Fitting a helical minibinder to the flavoprotein MioC

The chemical problem at this site is to cover exposed hydrophobic side chains while satisfying the aspartates and loop backbone around them. Burying the first can pay, but burying the second without a partner usually costs. The target is the flavoprotein MioC from Alphaproteobacteria, and the binder is a 75-residue minibinder. All structures and binding outcomes here are computed predictions, with no assay behind them.

Target: MNIHFLYGTVSGTAEMLCDSLKDDLGDAHDCQISSLDEVEPGEFDADTLYILVSATYGSGQLPDNAQPFLDTLERDKPDLSSVRFAIFGLGDRSFGPTFANGSQTLLTGMLACNAQQIGERGIHDASSDDFPQDIALPWLKDILVKAAA

Starting binder: NKLRELRLKSIRNTFLFTPRYYEKKFKIKLSKEKVEELIEKAMEEVKLDPFISEDFVKAAEVLFSLLSKVVEESR

Here is the predicted structure of the unmutated complex.
């Protein structure tokens, strides 16, 4: 399966997580990783599963490298109805109501363009004792099962 | 206060991921004490205020630099 990880990051955690997930999948899949500011959503294709991984900055904002992607979705309103994606959020419950809002904002933007969400949004909470990989990998494996069905 | 302690916990938890990633990526082993030393050094260098998002970003950058040096010296 062709898998394209797309990250929005503040401190590098989302990028490192994507790299760790790609390494854990190994040769079973054709994986690539890009920053969200390196891609054009209008060029997404039906044969690739897009895995969005986004941090949250400050009081619930998107990372700077993710904002151009959202701006393009809102400006161009591409028809993504043939595009399959899943989304994983990095957040911190100590921020209260804005917890993990970065990934929620991206999710809303993708759905507004009719993209097909596989499974549910995954979330890691920095206030927990869990490492991001230990939450994200089981989630991703479930997403891949669902995408193959 | 309570909120400050919660944010410091979250920041330290986030910073623990970086050396774990480096251990796997570069096939090195870091003692718990060394990991804590590098994190403390990064946070102290920028005089991290847990309520200032820019301090978090700067500390993360310092931690990457410190870990890169550890990897370089282990070769």
């Amino acid at each position: 399966m062709n898998i394209h990880f797309l990250y929005g990051t503040v401190s590098g955690t989302a990028e490192m997580l994507c790299d760790s997930l790609k390494d854990d999948l190994g040769d079973a899949h054709d994986c690539q990783i890009s920053s969200l500011d390196e891609v054009e959503p209008g060029e997404f294709d039906a044969d690739t599963l897009y895995i969005l991984v986004s941090a949250t900055y400050g009081s619930g904002q998107l990372p700077d490298n993710a904002q151009p992607f959202l701006d393009t979705l809102e400006r161009d309103k591409p028809d993504l109805s043939s595009v399959r994606f899943a989304i994983f959020g990095l957040g911190d419950r100590s921020f209260g109501p804005t917890f993990a809002n970065g990934s929620q904002t991206l999710l809303t933007g993708m759905l507004a363009c009719n993209a097909q969400q596989i499974g549910e949004r995954g979330i890691h909470d920095a206030s927990s004792d869990d490492f991001p990989q230990d939450i994200a990998l089981p989630w991703l494996k479930d997403i891949l099962v669902k995408a193959a069905a | 206060n309570k909120l400050r302690e919660l944010r410091l916990k979250s920041i330290r938890n986030t910073f623990l991921f970086t050396p774990r990633y480096y251990e796997k990526k570069f096939k090195i082993k870091l003692s718990k004490e060394k990991v804590e030393e590098l994190i403390e050094k990064a946070m102290e260098e920028v005089k991290l205020d847990p309520f200032i998002s820019e301090d978090f970003v700067k500390a993360a950058e310092v931690l990457f630099s410190l870990l890169s040096k550890v990897v370089e010296e282990s070769r």

At the start, binder helix 1 runs from target F95 past the loop at A126 to D129, and on to target F131, M16 and D19. Helix 3 lies against target V10, S11, G12, M16 and Y57. Every mutation is in the binder, and each step is made on the running best and compared with it.

Step 1 is N13->Q. N13 hydrogen-bonds to the backbone of target A126 and S128. The mutation is predicted to impair binding and is dropped. Q13 only grazes the loop, and binder K9 and S10 also lose contacts there. The extra methylene probably carries the amide beyond its partners.

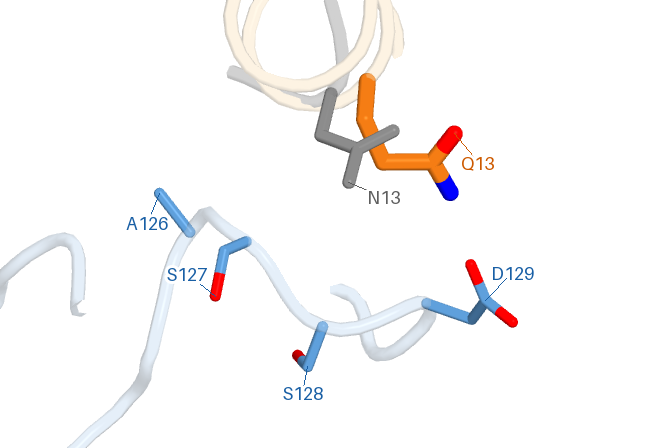
N13->Q beside target A126 to D129, with the old side chain gray, the new one orange and target residues blue. Throughout, dashed lines are the polar contacts of just the one model drawn; a bond that most other predictions lack is treated as absent in the text.

Step 2 is F17->L/R20->L/K25->R/E54->A. F17 rests on target T13, M16, L17 and P132, and R20 meets target F131 and D134. K25 pairs with target D19, while E54 brushes target Y57. Together they are predicted to impair binding severely, and the starting design stays. The model cannot place this binder reliably, so no single cause can be identified.

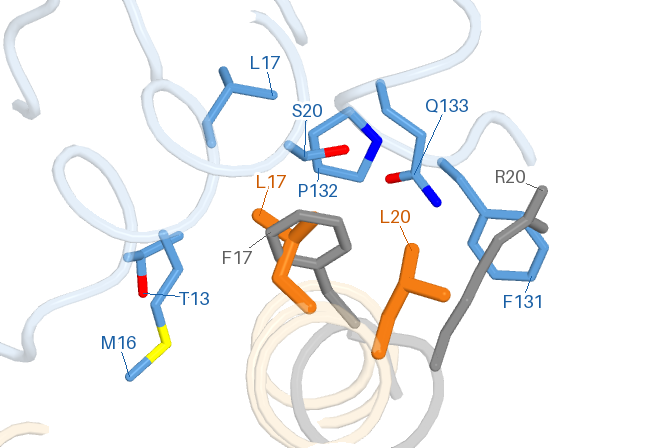
F17->L and R20->L near target M16, L17, F131 and P132.

Step 3 is S53->D, where the helix 3 serine lies against target Y57. This is predicted to improve binding and becomes the running best. D53 lies against the same tyrosine, so the contacts do not explain the gain.

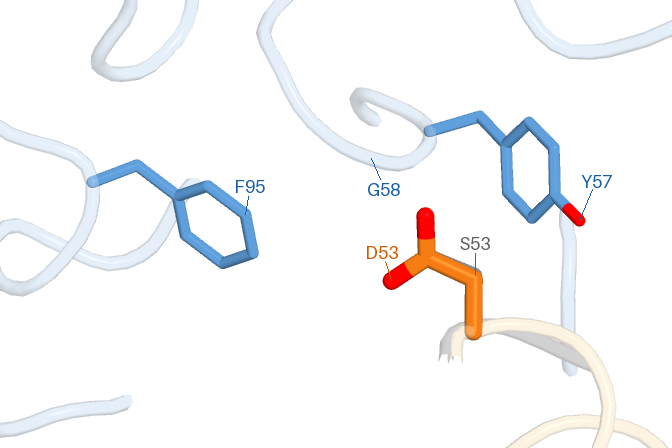
S53->D with target Y57, G58 and F95.

Step 4, F64->W, enlarges a ring that covers target G12 and M16. It is predicted to impair binding greatly, and F64 stays. W64 keeps those contacts and adds a hydrogen bond to the backbone of target S11. The indole may be too bulky, but the contacts give no clear reason.

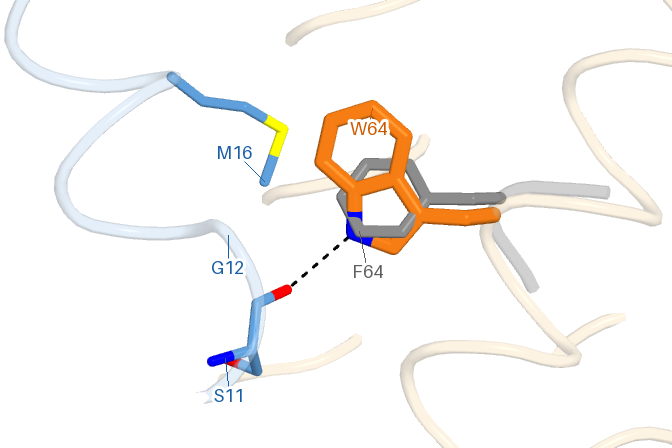
F64->W with target S11, G12 and M16.

Step 5 is Y21->F. Y21 lies on target M16 and D19 and hydrogen-bonds to the aspartate. Removing its hydroxyl is predicted to impair binding sharply, so the tyrosine stays. F21 leaves D19 and, still on M16, reaches target L17, S20, F131 and P132, while binder L16 and F17 lose some contacts. The hydroxyl likely holds the ring in place, preserving its neighbors' fit.

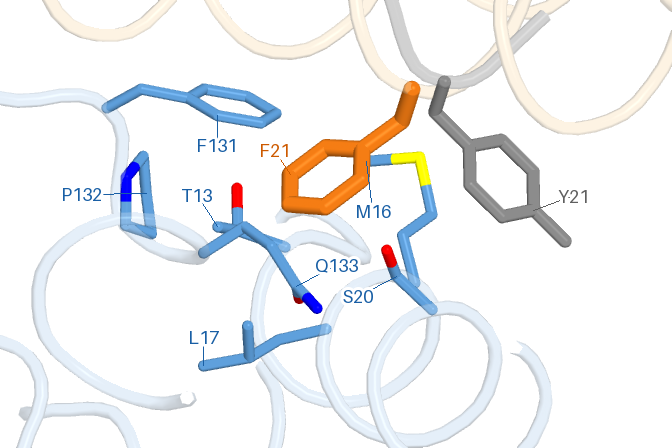
Y21->F near target M16, L17, S20, F131 and P132.

Step 6 is R7->F. R7 hydrogen-bonds to target S94 and leans on target F95. The swap is predicted to impair binding badly and is discarded. No dependable complex emerges. Arginine offers both a hydrocarbon stem and a polar tip, and a phenyl ring presumably cannot do both jobs.

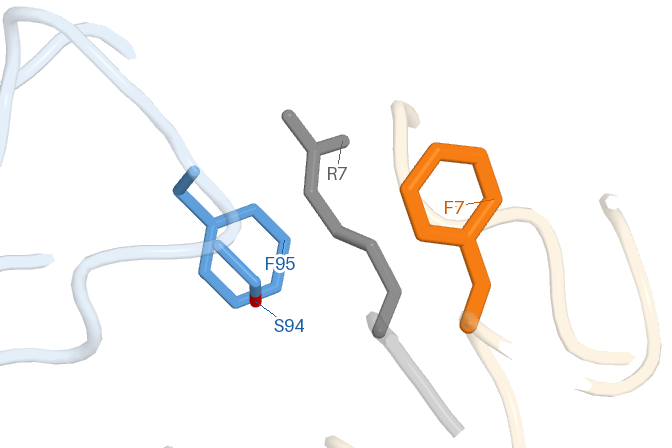
R7->F with target S94 and F95.

Step 7 is L3->F/N13->G/Y21->F. L3 skims target S94, N13 holds the target loop backbone, and Y21 bonds to target D19. The set is predicted to impair binding heavily and is not kept. Its placement is uncertain. Y21->F was costly alone, and glycine removes the amide at 13, so little can be learned about position 3.

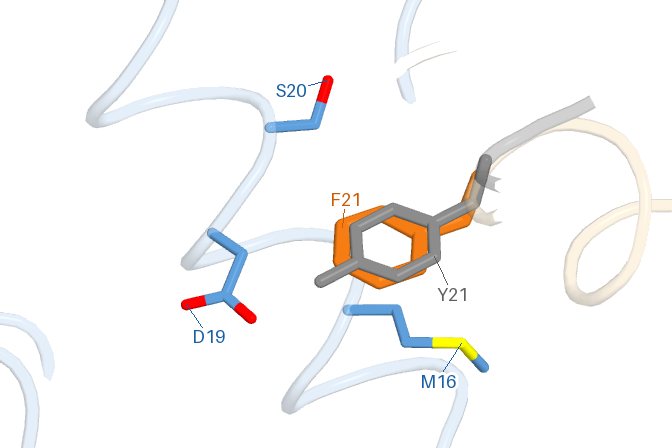
Y21->F with target M16, D19 and S20.

Step 8 is F17->S. In the running best, F17 spans target T13, M16, L17, F131, P132 and Q133. Serine is predicted to impair binding by a wide margin, and F17 stays. S17 makes only glancing contact with F131 and P132, which suggests that this hydrophobic patch needs a large side chain to fill it.

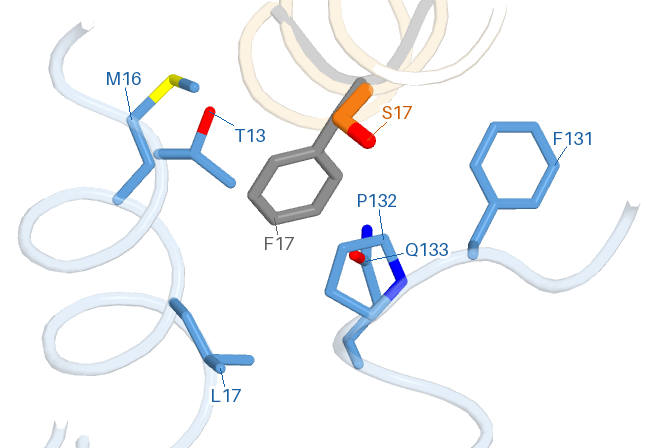
F17->S among target T13, M16, L17, F131, P132 and Q133.

Step 9 is L16->F/F17->V/Y21->R. L16 touches target F131, F17 fills the adjoining patch, and Y21 meets target M16 and D19. These are predicted to impair binding strongly and are dropped. The model finds no settled arrangement. Valine may underfill the patch, and arginine may not substitute for the tyrosine, though neither is tested alone.

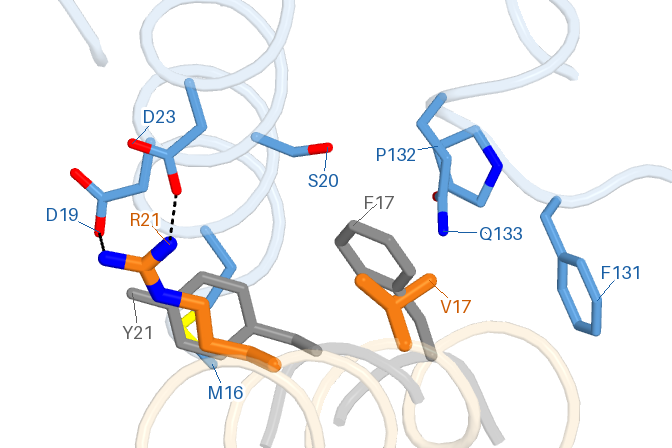
F17->V and Y21->R near target M16, D19, F131 and P132.

In step 10, L3->A/R20->K/Y21->E, the old residues lie at target S94 (lightly), F131, and M16 and D19, respectively. The combination is predicted to impair binding severely, leaving the running best unchanged. There is no trustworthy structure to inspect, but a glutamate at 21 could be repelled by target D19.

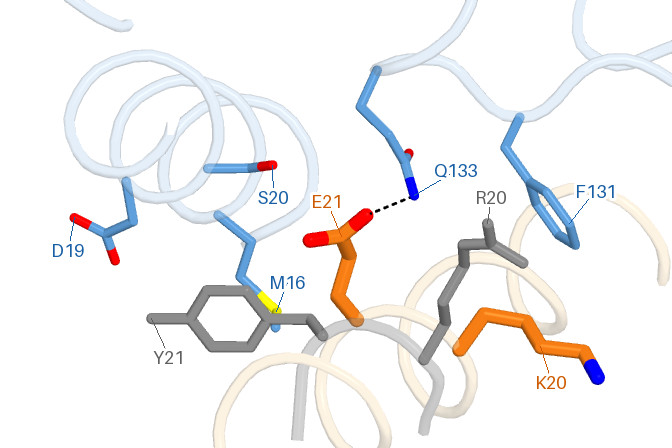
Y21->E and R20->K near target M16, D19, F131 and Q133.

Step 11 is R7->M/N13->Y/K24->Y/A60->Y. R7 meets target S94 and F95, N13 bonds to the target loop, K24 pairs with target D24, and A60 sits on target S11. This variant is predicted to impair binding greatly and is set aside. Its docking is unresolved. Lost polar contacts and crowding by the tyrosines are both plausible causes.

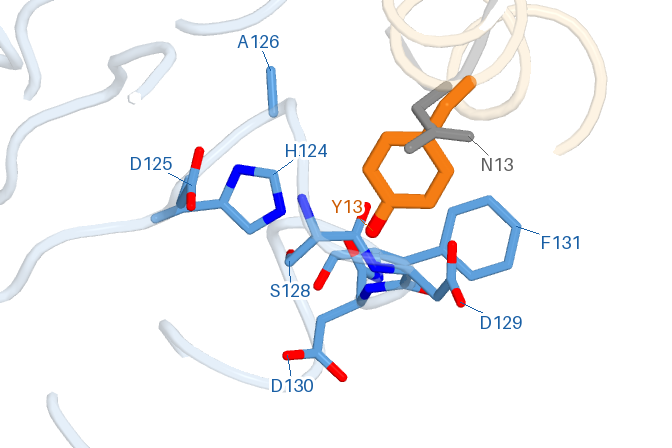
N13->Y, laid onto the earlier design's pose, beside target H124 to F131.

Step 12 is K9->H/Y21->A/K24->H. K9 bonds to the backbone of target S127 and pairs with target D129, while Y21 and K24 engage target D19 and D24. The trio is predicted to impair binding sharply and is not carried forward. No reliable binding mode appears. Histidine is shorter than lysine and mostly neutral, so all of these aspartates may lose their partners.

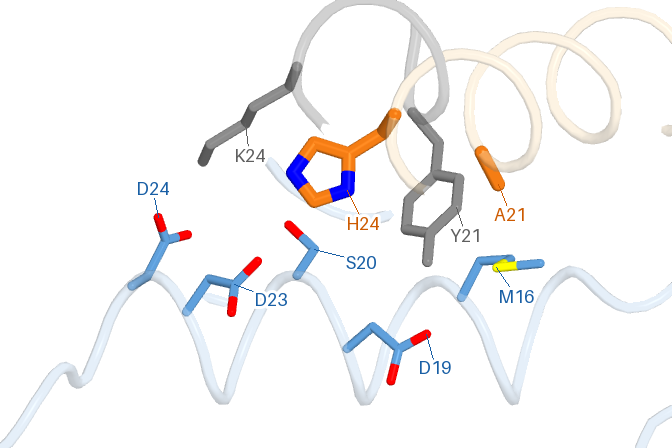
Y21->A and K24->H near target M16, D19, D23 and D24.

Step 13 is F17->L/Y21->T/V57->I/F64->H. F17 and Y21 flank target M16, V57 lightly touches target V10 and Y57, and F64 covers target G12 and M16. The set is predicted to impair binding badly and is dropped. The model is unsure where the binder sits. Shrinking both helix 1 rings is a likely contributor, given steps 5 and 8.

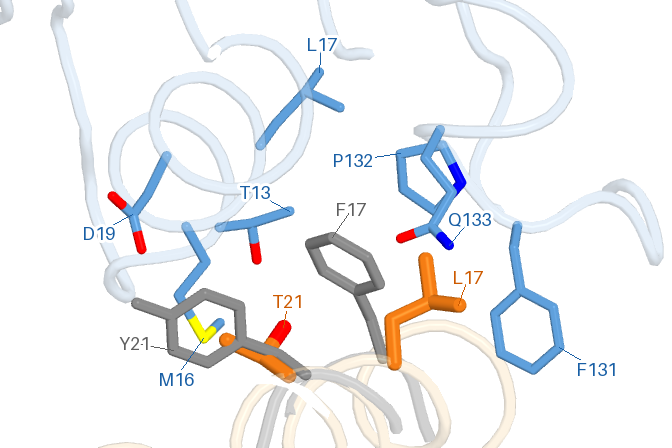
F17->L and Y21->T, laid onto the earlier design's pose, near target M16, L17, D19 and F131.

Step 14 is K2->E/T18->S/F51->K/F56->Y. K2 and F51 have no persistent target contact, T18 touches target M16, and F56 lies on target V10 and S11. Together they are predicted to impair binding heavily, so none is kept. Without a credible complex the cause stays open, and it could lie in the binder's own fold.

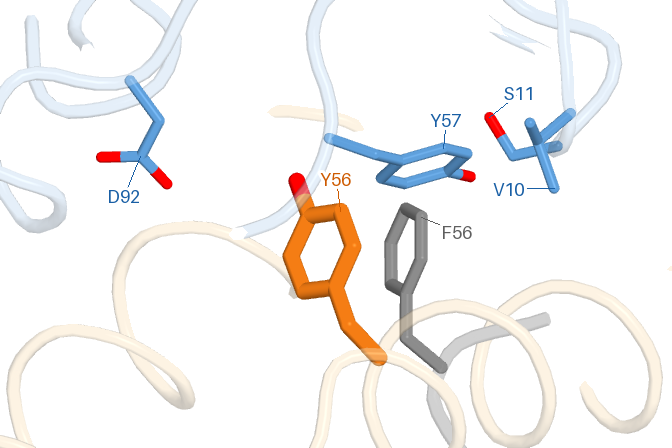
F56->Y with target V10, S11, Y57 and D92.

Step 15 is R20->Y, where the arginine now rests on target F131 without a steady salt bridge. Tyrosine is predicted to improve binding and joins D53 in the running best. Y20 meets the same phenylalanine, and an aromatic ring may cover it better than a flexible, charged chain does.

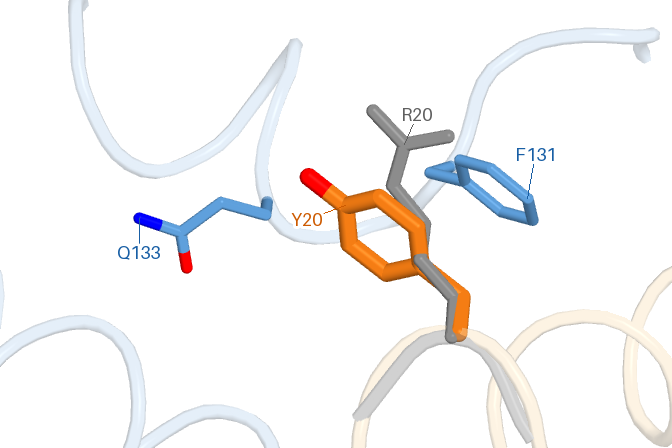
R20->Y with target F131 and Q133.

Step 16 is L16->A/K24->R/A59->G/F64->K. L16 touches target F131, and F64 covers target G12 and M16. A59 has no lasting target contact, nor by now does K24. The group is predicted to improve binding, and all four are carried forward. A16 still reaches F131, and G59 stays clear of the target. R24 pairs with target D24, and K64 bonds to the backbone of target S11. These polar contacts may help, but neither is isolated, and W64 bonded to S11 too without a net benefit.

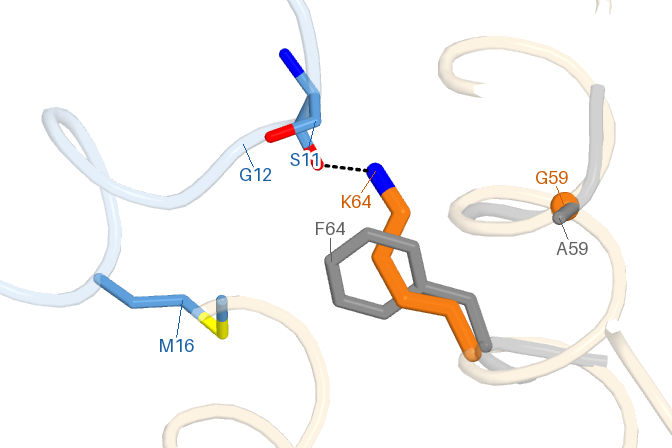
F64->K and A59->G with target S11, G12 and M16.

Step 17 is P19->A/D49->R/F56->L. P19 and D49 make no regular target contact, and F56 lies on target V10 and S11. The mutations are predicted to improve binding and enter the running best. A19 and R49 remain away from the target, and L56 keeps only S11. Elsewhere, binder L6 reaches target S127, R7 trades its hydrogen bond to target S94 for a salt bridge with target D92, and K25 loses a pairing with target D23. Removing proline may regularize helix 1, although the credit cannot be divided.

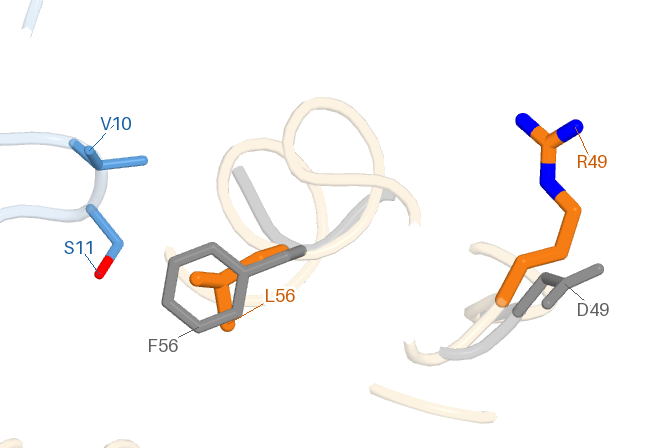
F56->L and D49->R with target V10 and S11.

Step 18 is K9->I. K9 still holds the backbone of target S127 and the carboxylate of target D129. Isoleucine is predicted to impair binding greatly, and K9 stays. I9 has no stable contact, binder L6 leaves target S94 and S127, and R7 loses target D92. The lysine probably anchors this end of helix 1.

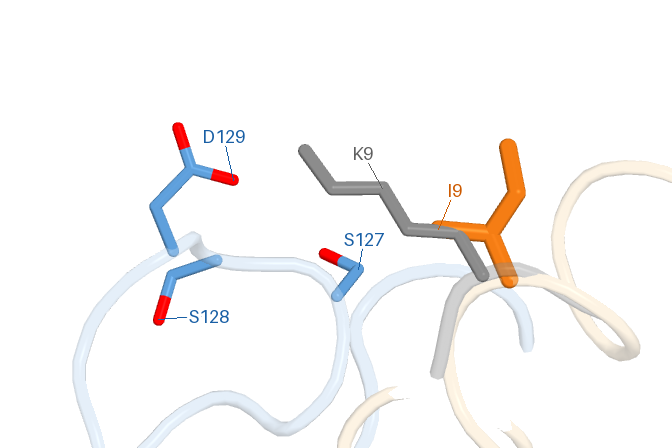
K9->I with target S127, S128 and D129.

The overall best is the design from step 17, carrying L16->A/P19->A/R20->Y/K24->R/D49->R/S53->D/F56->L/A59->G/F64->K. It is predicted to bind far better than the start, and its interface is modelled with confidence.

Final binder: NKLRELRLKSIRNTFAFTAYYYERKFKIKLSKEKVEELIEKAMEEVKLRPFIDEDLVKGAEVLKSLLSKVVEESR

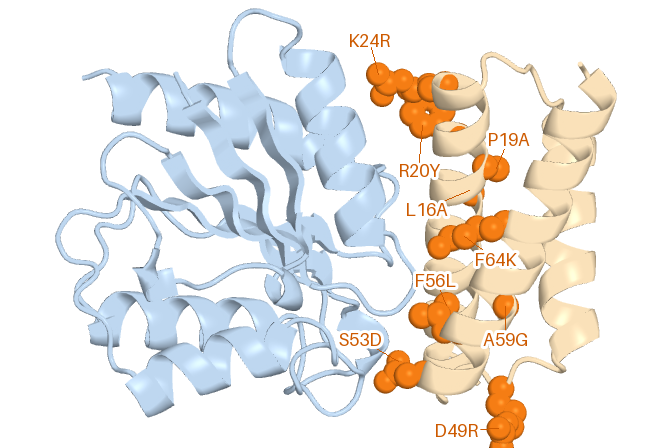
The whole final complex, with the target pale blue, the binder pale orange and side chains that differ from the start as orange spheres.

For this target, the predictions favor a helix with an aromatic center and well-matched polar groups around it. Binder F17 fills the patch around target M16, L17, F131 and P132, Y20 covers target F131 and Q133, and Y21 offers its hydroxyl to target D19. Along the target loops, the favored residues are arginine at 7 for D92 and F95, lysine at 9 for S127 and D129, and a short asparagine at 13 for the backbone of A126 and S128.

On helix 3, they favor aspartate at 53, which in the final model lies on target Y57 and bonds to the backbone of target G58. R24 and K25 supply positive charge for target D24 and D19, though neither is varied alone. A16, L56 and K64 likewise have support only in combination. The predictions argue against shrinking F17, removing the Y21 hydroxyl, lengthening N13, putting hydrophobic residues at 7 or 9, and placing tryptophan at 64.